Interviewer: The target is a bacterial Dam-replacing protein HTH domain-containing protein, possibly just one domain of it: MVRFSLLKIKKFEEKSKIINNWNKTKFLRNTKLEQKGWLIDIIFCIEKMKKQNFTLQELYTFVPYLKTKYPNNNFIEDKIRQQLQVLRDKNYLTFESRGKYKIKV

The starting design is a 93-residue minibinder: HHHLTPEEQAEEREFRGKMRLGDAPEDLLDLLTMVDGIPELEEQYRQTRAHIREIVRLYQGPITPAAMREVAALIAAIKALRAEIEAILAALQ

How does it sit on the target?

Designer: The structures and the effects of every change are computed predictions, not measurements. The binder's first helix runs from target Trp22, past Lys36 and Ile40, to Lys90 and Tyr92, mixing salt bridges with nonpolar packing. A loop passes target Asn91, and the second helix returns from the end of the target chain, at Lys104 and Val105, toward Ile43, Phe44 and Asp41. This design is the current lead until another outperforms it.

Interviewer: What happens with Glu12→Leu and Leu29→Glu in the first helix, plus Gln60→Phe in the second?

Designer: Predicted affinity falls sharply. In the current lead, Glu12 pairs with target Arg29, Gln60 rests on target Phe44, and Leu29 nestles among target Leu39, Leu87, Lys90 and Tyr92. The variant has no reliable pose, so its contacts are unknown. A charge in Leu29's largely nonpolar surroundings is a plausible cost, but the three changes can't be separated.

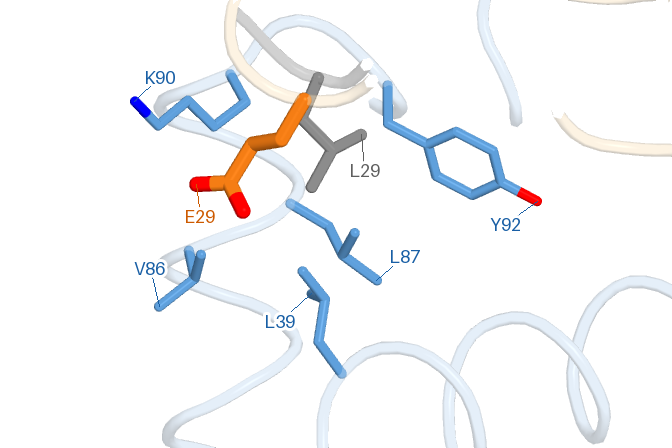
Leu29→Glu with target Leu39, Leu87, Lys90 and Tyr92, showing the old side chain in gray, the new in orange and target residues in blue. These views use one predicted model apiece and draw its polar contacts as dashes; the text follows the consensus of the predictions, so the two can differ.

Interviewer: And Glu14→Asp, Phe15→Leu and Tyr59→Arg together?

Designer: They bring a large predicted loss and an uncertain placement. On the first helix, Glu14 ordinarily pairs with target Lys69, while Phe15 lies against target Arg29 and Lys32. On the second, Tyr59 hydrogen-bonds to target Asp41 and Lys69. Shortening the acid or removing either ring could contribute.

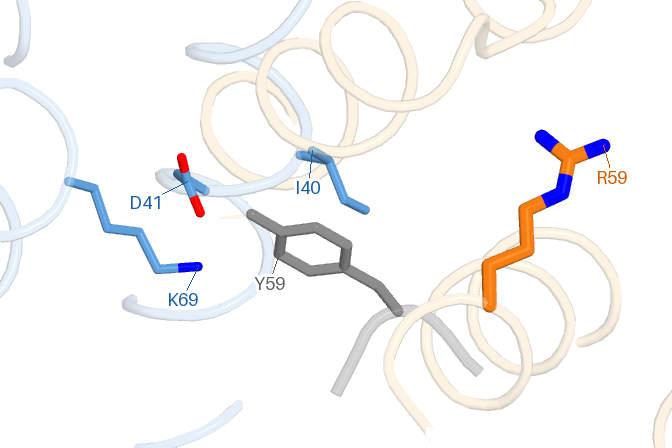
Tyr59→Arg beside target Ile40, Asp41 and Lys69.

Interviewer: What about Leu29→Gln alone?

Designer: It scores far below the current lead, with no dependable pose. Glutamine is uncharged but polar, so the patch around target Leu39, Leu87 and Tyr92 seems to need leucine's hydrocarbon surface.

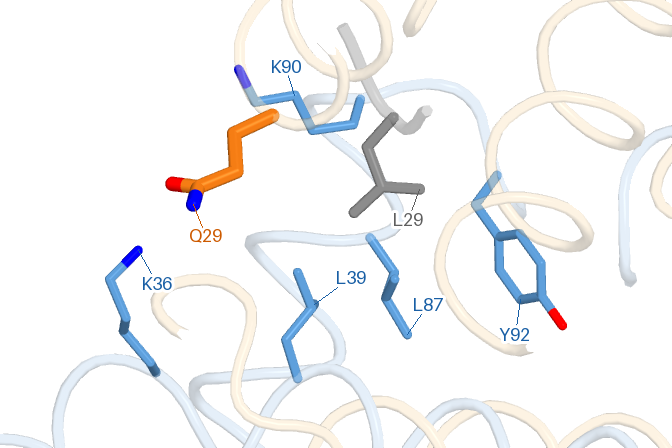
Leu29→Gln among target Leu39, Leu87, Lys90 and Tyr92.

Interviewer: How does Arg49→Trp fare, in the second helix?

Designer: Predicted binding is greatly reduced. Arginine lies against target Tyr92 and hydrogen-bonds to the backbone of Tyr92 and Lys104. A rigid, bulky indole may be unable to replace those bonds or fit the space, though the variant's own contacts are unresolved.

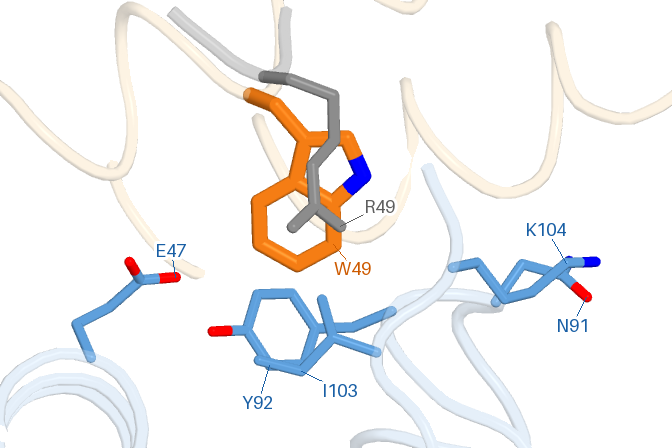
Arg49→Trp near target Tyr92, Ile103 and Lys104.

Interviewer: And Ile52→Phe, one turn along?

Designer: That design underperforms badly in silico and can't be placed with confidence. Ile52 touches target Tyr92. Phenylalanine is also hydrophobic, so the likely difficulty is its size or shape.

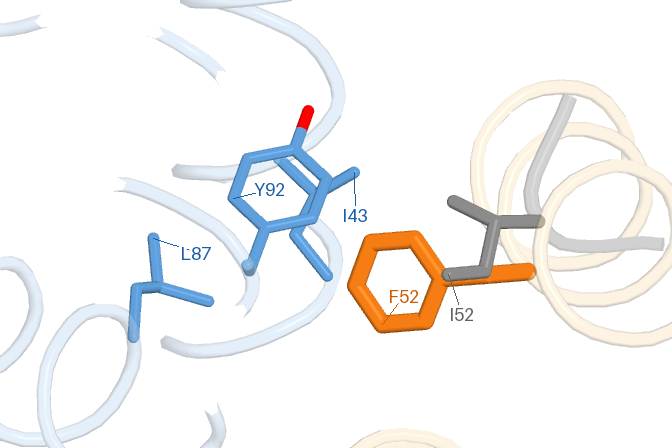
Ile52→Phe with target Ile43, Leu87 and Tyr92.

Interviewer: What does Asp36→His do in the connecting loop?

Designer: Predicted affinity falls steeply. Asp36 sits against target Asn91 and forms a salt bridge with target Lys104. Histidine removes the negative charge and adds a ring, and without a trustworthy pose it is unclear which matters.

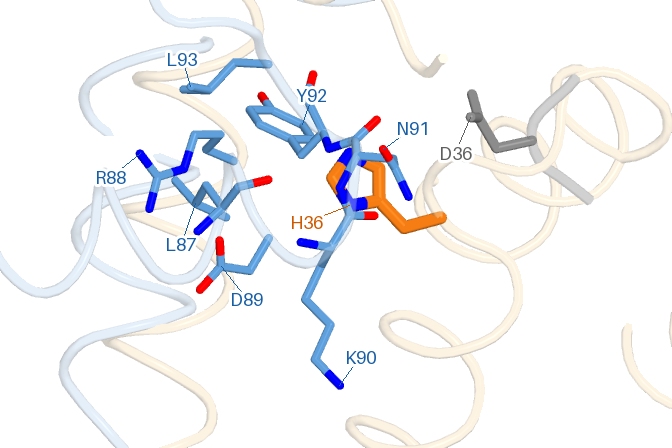
Asp36→His near target Lys90, Asn91 and Tyr92.

Interviewer: What about Lys18→Asp in the first helix?

Designer: It is a large predicted loss, with no settled arrangement. Lys18 lies along target Leu33 and Gly37, pairs with Asp41 and hydrogen-bonds to Tyr70, although it is also near the target's positive Lys69. Aspartate probably lacks the reach for that packing and may repel Asp41.

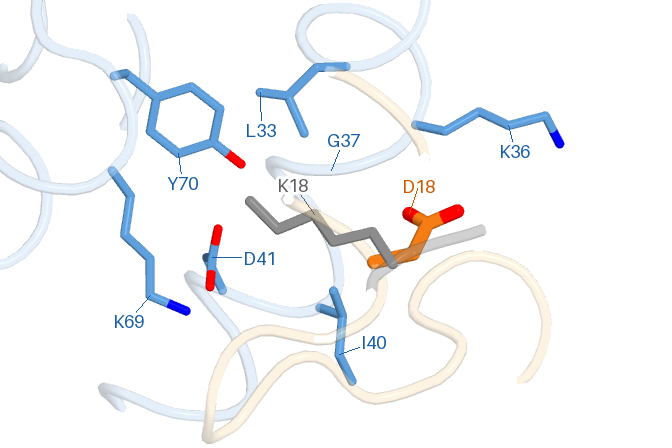
Lys18→Asp with target Leu33, Asp41, Lys69 and Tyr70.

Interviewer: Suppose that helix takes Glu8→Tyr, Lys18→Leu and Leu21→Ala?

Designer: The design scores far below the current lead, and its placement is unclear. Originally, Glu8 rests on target Trp22 and Leu21 only grazes target Ile40. Leucine at 18 can't supply lysine's salt bridge or hydrogen bond, but the other changes may share responsibility.

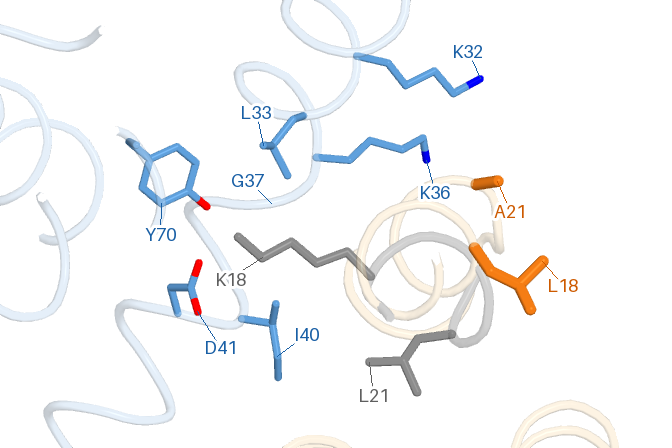
Lys18→Leu and Leu21→Ala beside target Leu33, Ile40 and Asp41.

Interviewer: How about Arg49→His?

Designer: Predicted binding is strongly reduced, leaving no credible pose. Histidine may be too short to reach the target backbone at Tyr92 and Lys104 as arginine does, and too polar to compensate through packing.

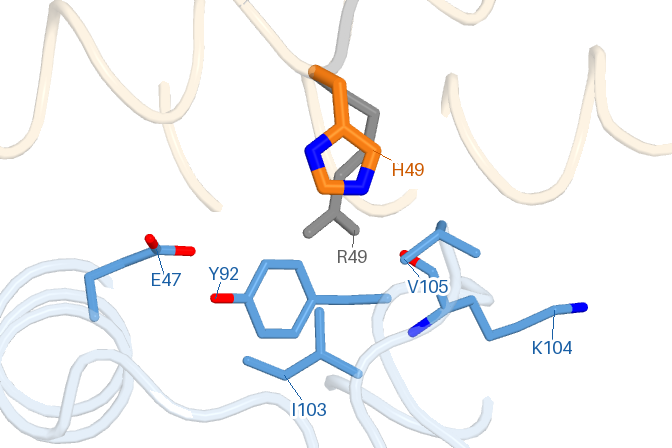
Arg49→His with target Tyr92, Ile103, Lys104 and Val105.

Interviewer: And Glu8→Gln, Lys18→Phe and Leu29→Phe?

Designer: Together they underperform by a wide margin in silico. They alter three first-helix contact points: with target Trp22, with Asp41, and with the patch around Leu39. The new contacts can't be read, so a lost salt bridge at 18 and crowding at 29 are only possibilities.

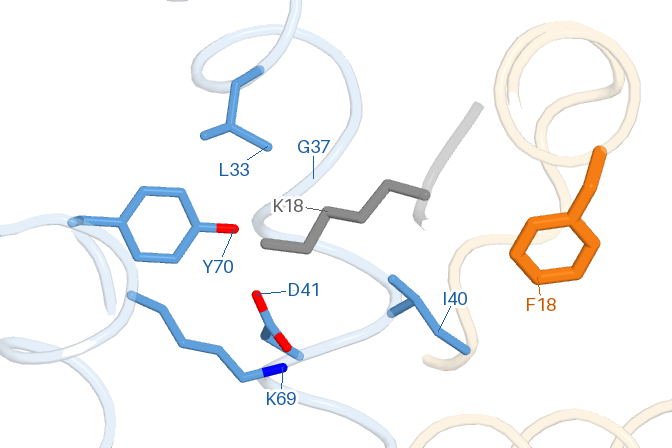
Lys18→Phe near target Leu33, Gly37, Asp41 and Tyr70.

Interviewer: What comes of Leu32→Met, late in the first helix?

Designer: Predicted affinity falls a long way, and the binding geometry becomes uncertain. Leu32 leans on target Tyr92. Its branched shape may suit that ring better than flexible methionine, but this contact hardly explains so large an effect.

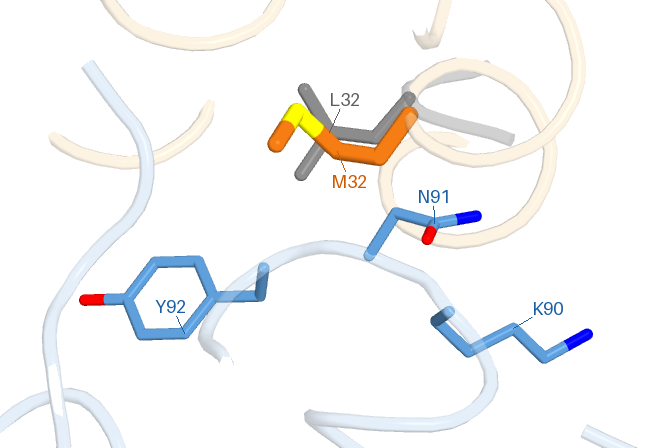
Leu32→Met beside target Lys90, Asn91 and Tyr92.

Interviewer: And Leu29→His?

Designer: It gives a large predicted loss, again without a reliable pose. A polar ring replaces the leucine facing target Leu39 and Leu87. Like glutamine, it suggests that this site prefers an aliphatic side chain.

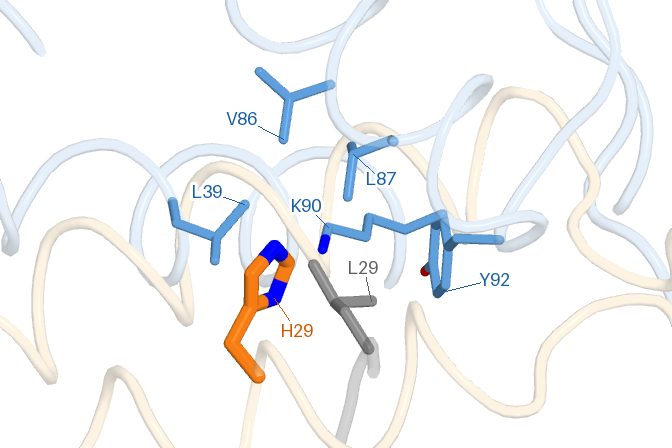
Leu29→His among target Leu39, Leu87, Lys90 and Tyr92.

Interviewer: What does Tyr45→Phe do in the second helix?

Designer: It scores far below the current lead and has no clear placement. Tyr45 touches target Val105 and hydrogen-bonds to the backbone of Lys104 and Val105. Phenylalanine lacks the hydroxyl, which may leave a bulky ring beside polar backbone groups it can't satisfy.

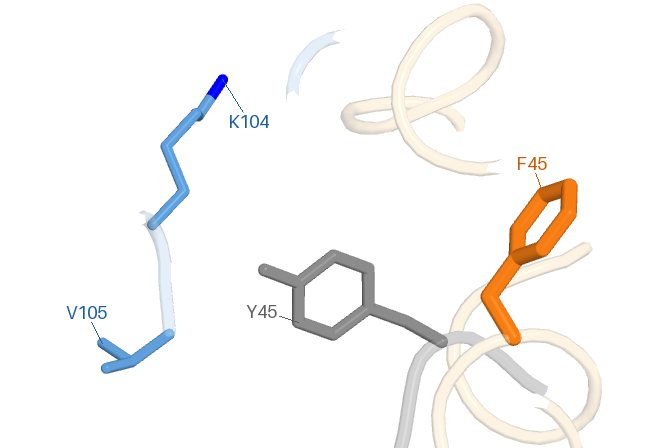
Tyr45→Phe with target Lys104 and Val105.

Interviewer: What about Gly22→Ala in the first helix, with Asp36→Asn and Arg49→Phe?

Designer: Predicted affinity rises sharply, and this design becomes the current lead, carrying all three changes forward. Ala22 rests against target Lys36, which glycine scarcely reaches, and alanine generally favors a helix. Asn36 stays against target Asn91 and trades the salt bridge with Lys104 for a hydrogen bond. Phe49 gives up arginine's backbone bonds but packs against target Tyr92, Ile103, Lys104 and Val105.

Elsewhere, binder Met19 gains contact with target Leu33 and binder Thr33 bonds to target Asn91, while binder Tyr45 loses its hold on Val105. A phenyl ring may fit position 49 where tryptophan is too large and histidine too polar, but no single change can take the credit.

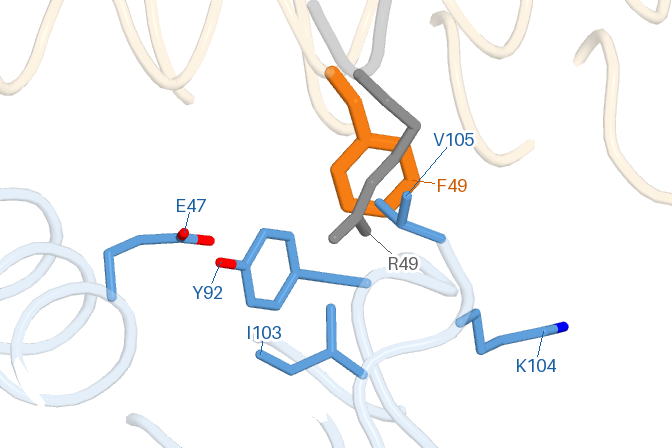
Arg49→Phe with target Tyr92, Ile103, Lys104 and Val105.

Interviewer: How does Tyr59→Leu fare on that background?

Designer: Predicted binding is greatly reduced, with no dependable pose. In the current lead, Tyr59 lies against target Leu33 and Ile40. Leucine is nonpolar too, but may be too short to span them.

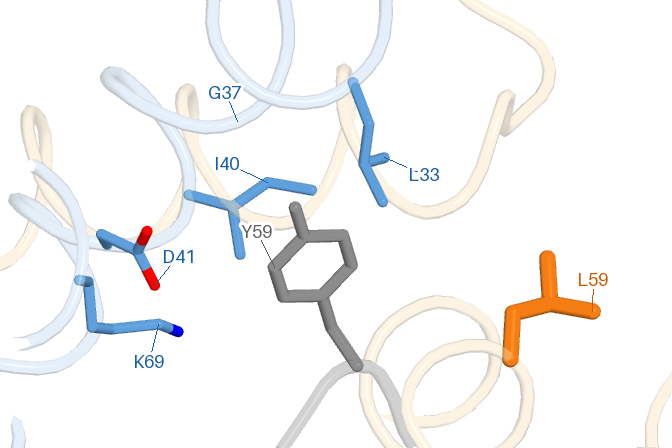
Tyr59→Leu near target Leu33, Ile40 and Asp41.

Interviewer: And Tyr45→Gln?

Designer: It outperforms the current lead in silico and is kept. Tyrosine's remaining hydrogen bond to the target's Lys104 backbone gives way to glutamine packing against Val105. Binder Asn36 gains a hydrogen bond to target Asn91, and binder Arg53 now meets target Glu47 and bonds to the Val105 backbone.

So tyrosine's bond is dispensable here. A slimmer polar side chain may let its neighbors settle in a way phenylalanine doesn't, though those two changes are made on different backgrounds.

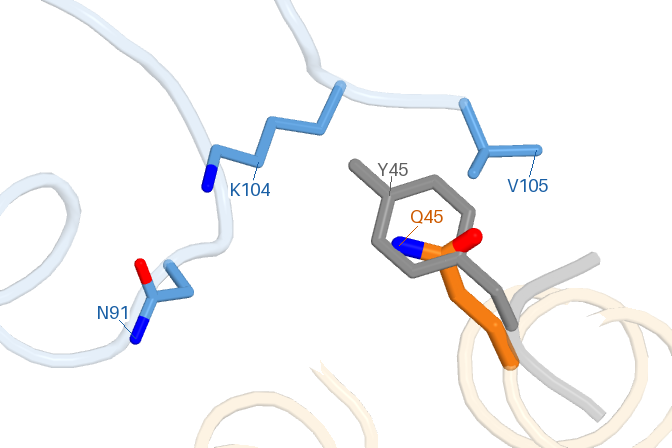
Tyr45→Gln beside target Asn91, Lys104 and Val105.

Interviewer: What happens with Met19→Asp in the first helix?

Designer: Predicted affinity falls heavily, and the pose is unresolved. Met19 lies across target Lys32, Leu33 and Lys36. Lysines might seem to invite an acid, but their long hydrocarbon stems are also packing surfaces, which short, charged aspartate probably can't cover.

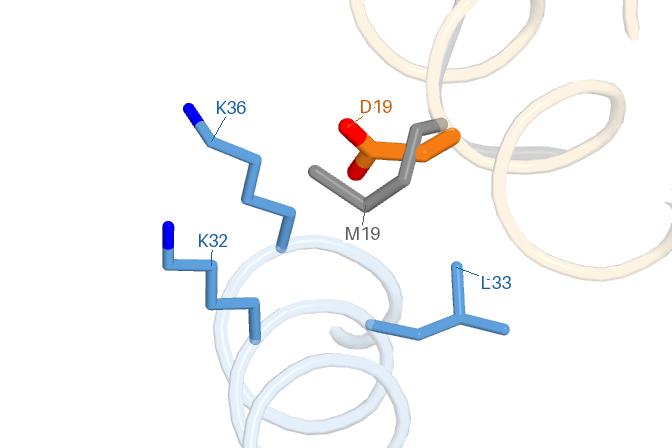
Met19→Asp with target Lys32, Leu33 and Lys36.

Interviewer: And Pro25→Ala, in the same helix?

Designer: Predicted binding is improved, making this the current lead. Alanine touches target Ile40 just as proline does. Meanwhile, binder Glu26 gains a salt bridge to target Lys36, and binder Gln60 a hydrogen bond to target Lys69. The local contact doesn't explain the gain, but replacing proline restores a backbone hydrogen-bond donor and may make the helix more regular.

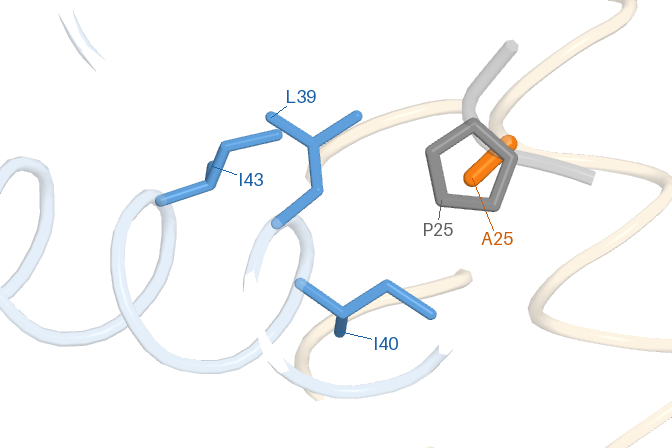
Pro25→Ala near target Leu39, Ile40 and Ile43.

Interviewer: Which design is best overall?

Designer: The one combining Gly22→Ala, Pro25→Ala, Asp36→Asn, Tyr45→Gln and Arg49→Phe. It has a confidently modelled interface and scores far above the start: HHHLTPEEQAEEREFRGKMRLADAAEDLLDLLTMVNGIPELEEQQRQTFAHIREIVRLYQGPITPAAMREVAALIAAIKALRAEIEAILAALQ

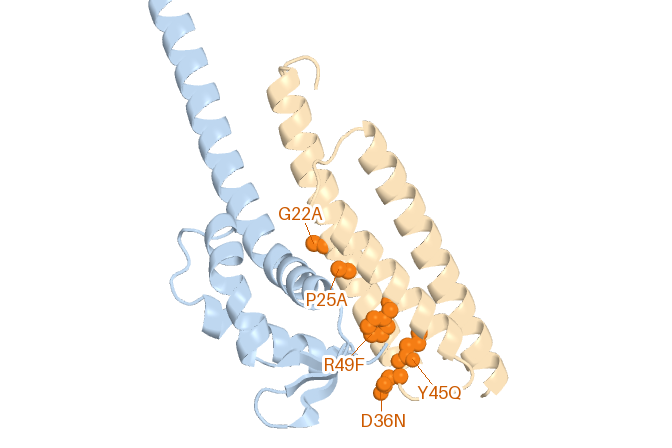
The final complex, with the target in pale blue, the binder in pale orange and side chains that differ from the start as orange spheres.

Interviewer: What does this target want from a binder?

Designer: The predictions favor closely fitted nonpolar side chains on the target surface around Leu39, Ile43 and Tyr92: leucine at binder positions 29 and 32, and isoleucine at 52. Phenylalanine suits 49, at least alongside Ala22 and Asn36. Around target Leu33, Lys36 and Ile40, they favor long side chains in binder Lys18 and Met19, an aromatic Tyr59 and a small, helix-friendly Ala25.

Polar residues complete the modelled interface. Binder Glu11, Glu12 and Asp30 pair with target Lys26, Arg29 and Lys90 respectively, and binder Asp23 and Glu26 with Lys36, though none is tested alone. Binder Asn36, Gln45 and Arg53 engage the end of the target chain, while Gln60 bonds to target Asp41, Tyr65 and Lys69.

The predictions disfavor polar residues at 29, aspartate at 18 or 19, histidine at 36 or 49, and tryptophan at 49. They also warn against assuming that similar side chains are interchangeable: methionine at 32, phenylalanine at 45 or 52, and leucine at 59 each bring a large predicted loss.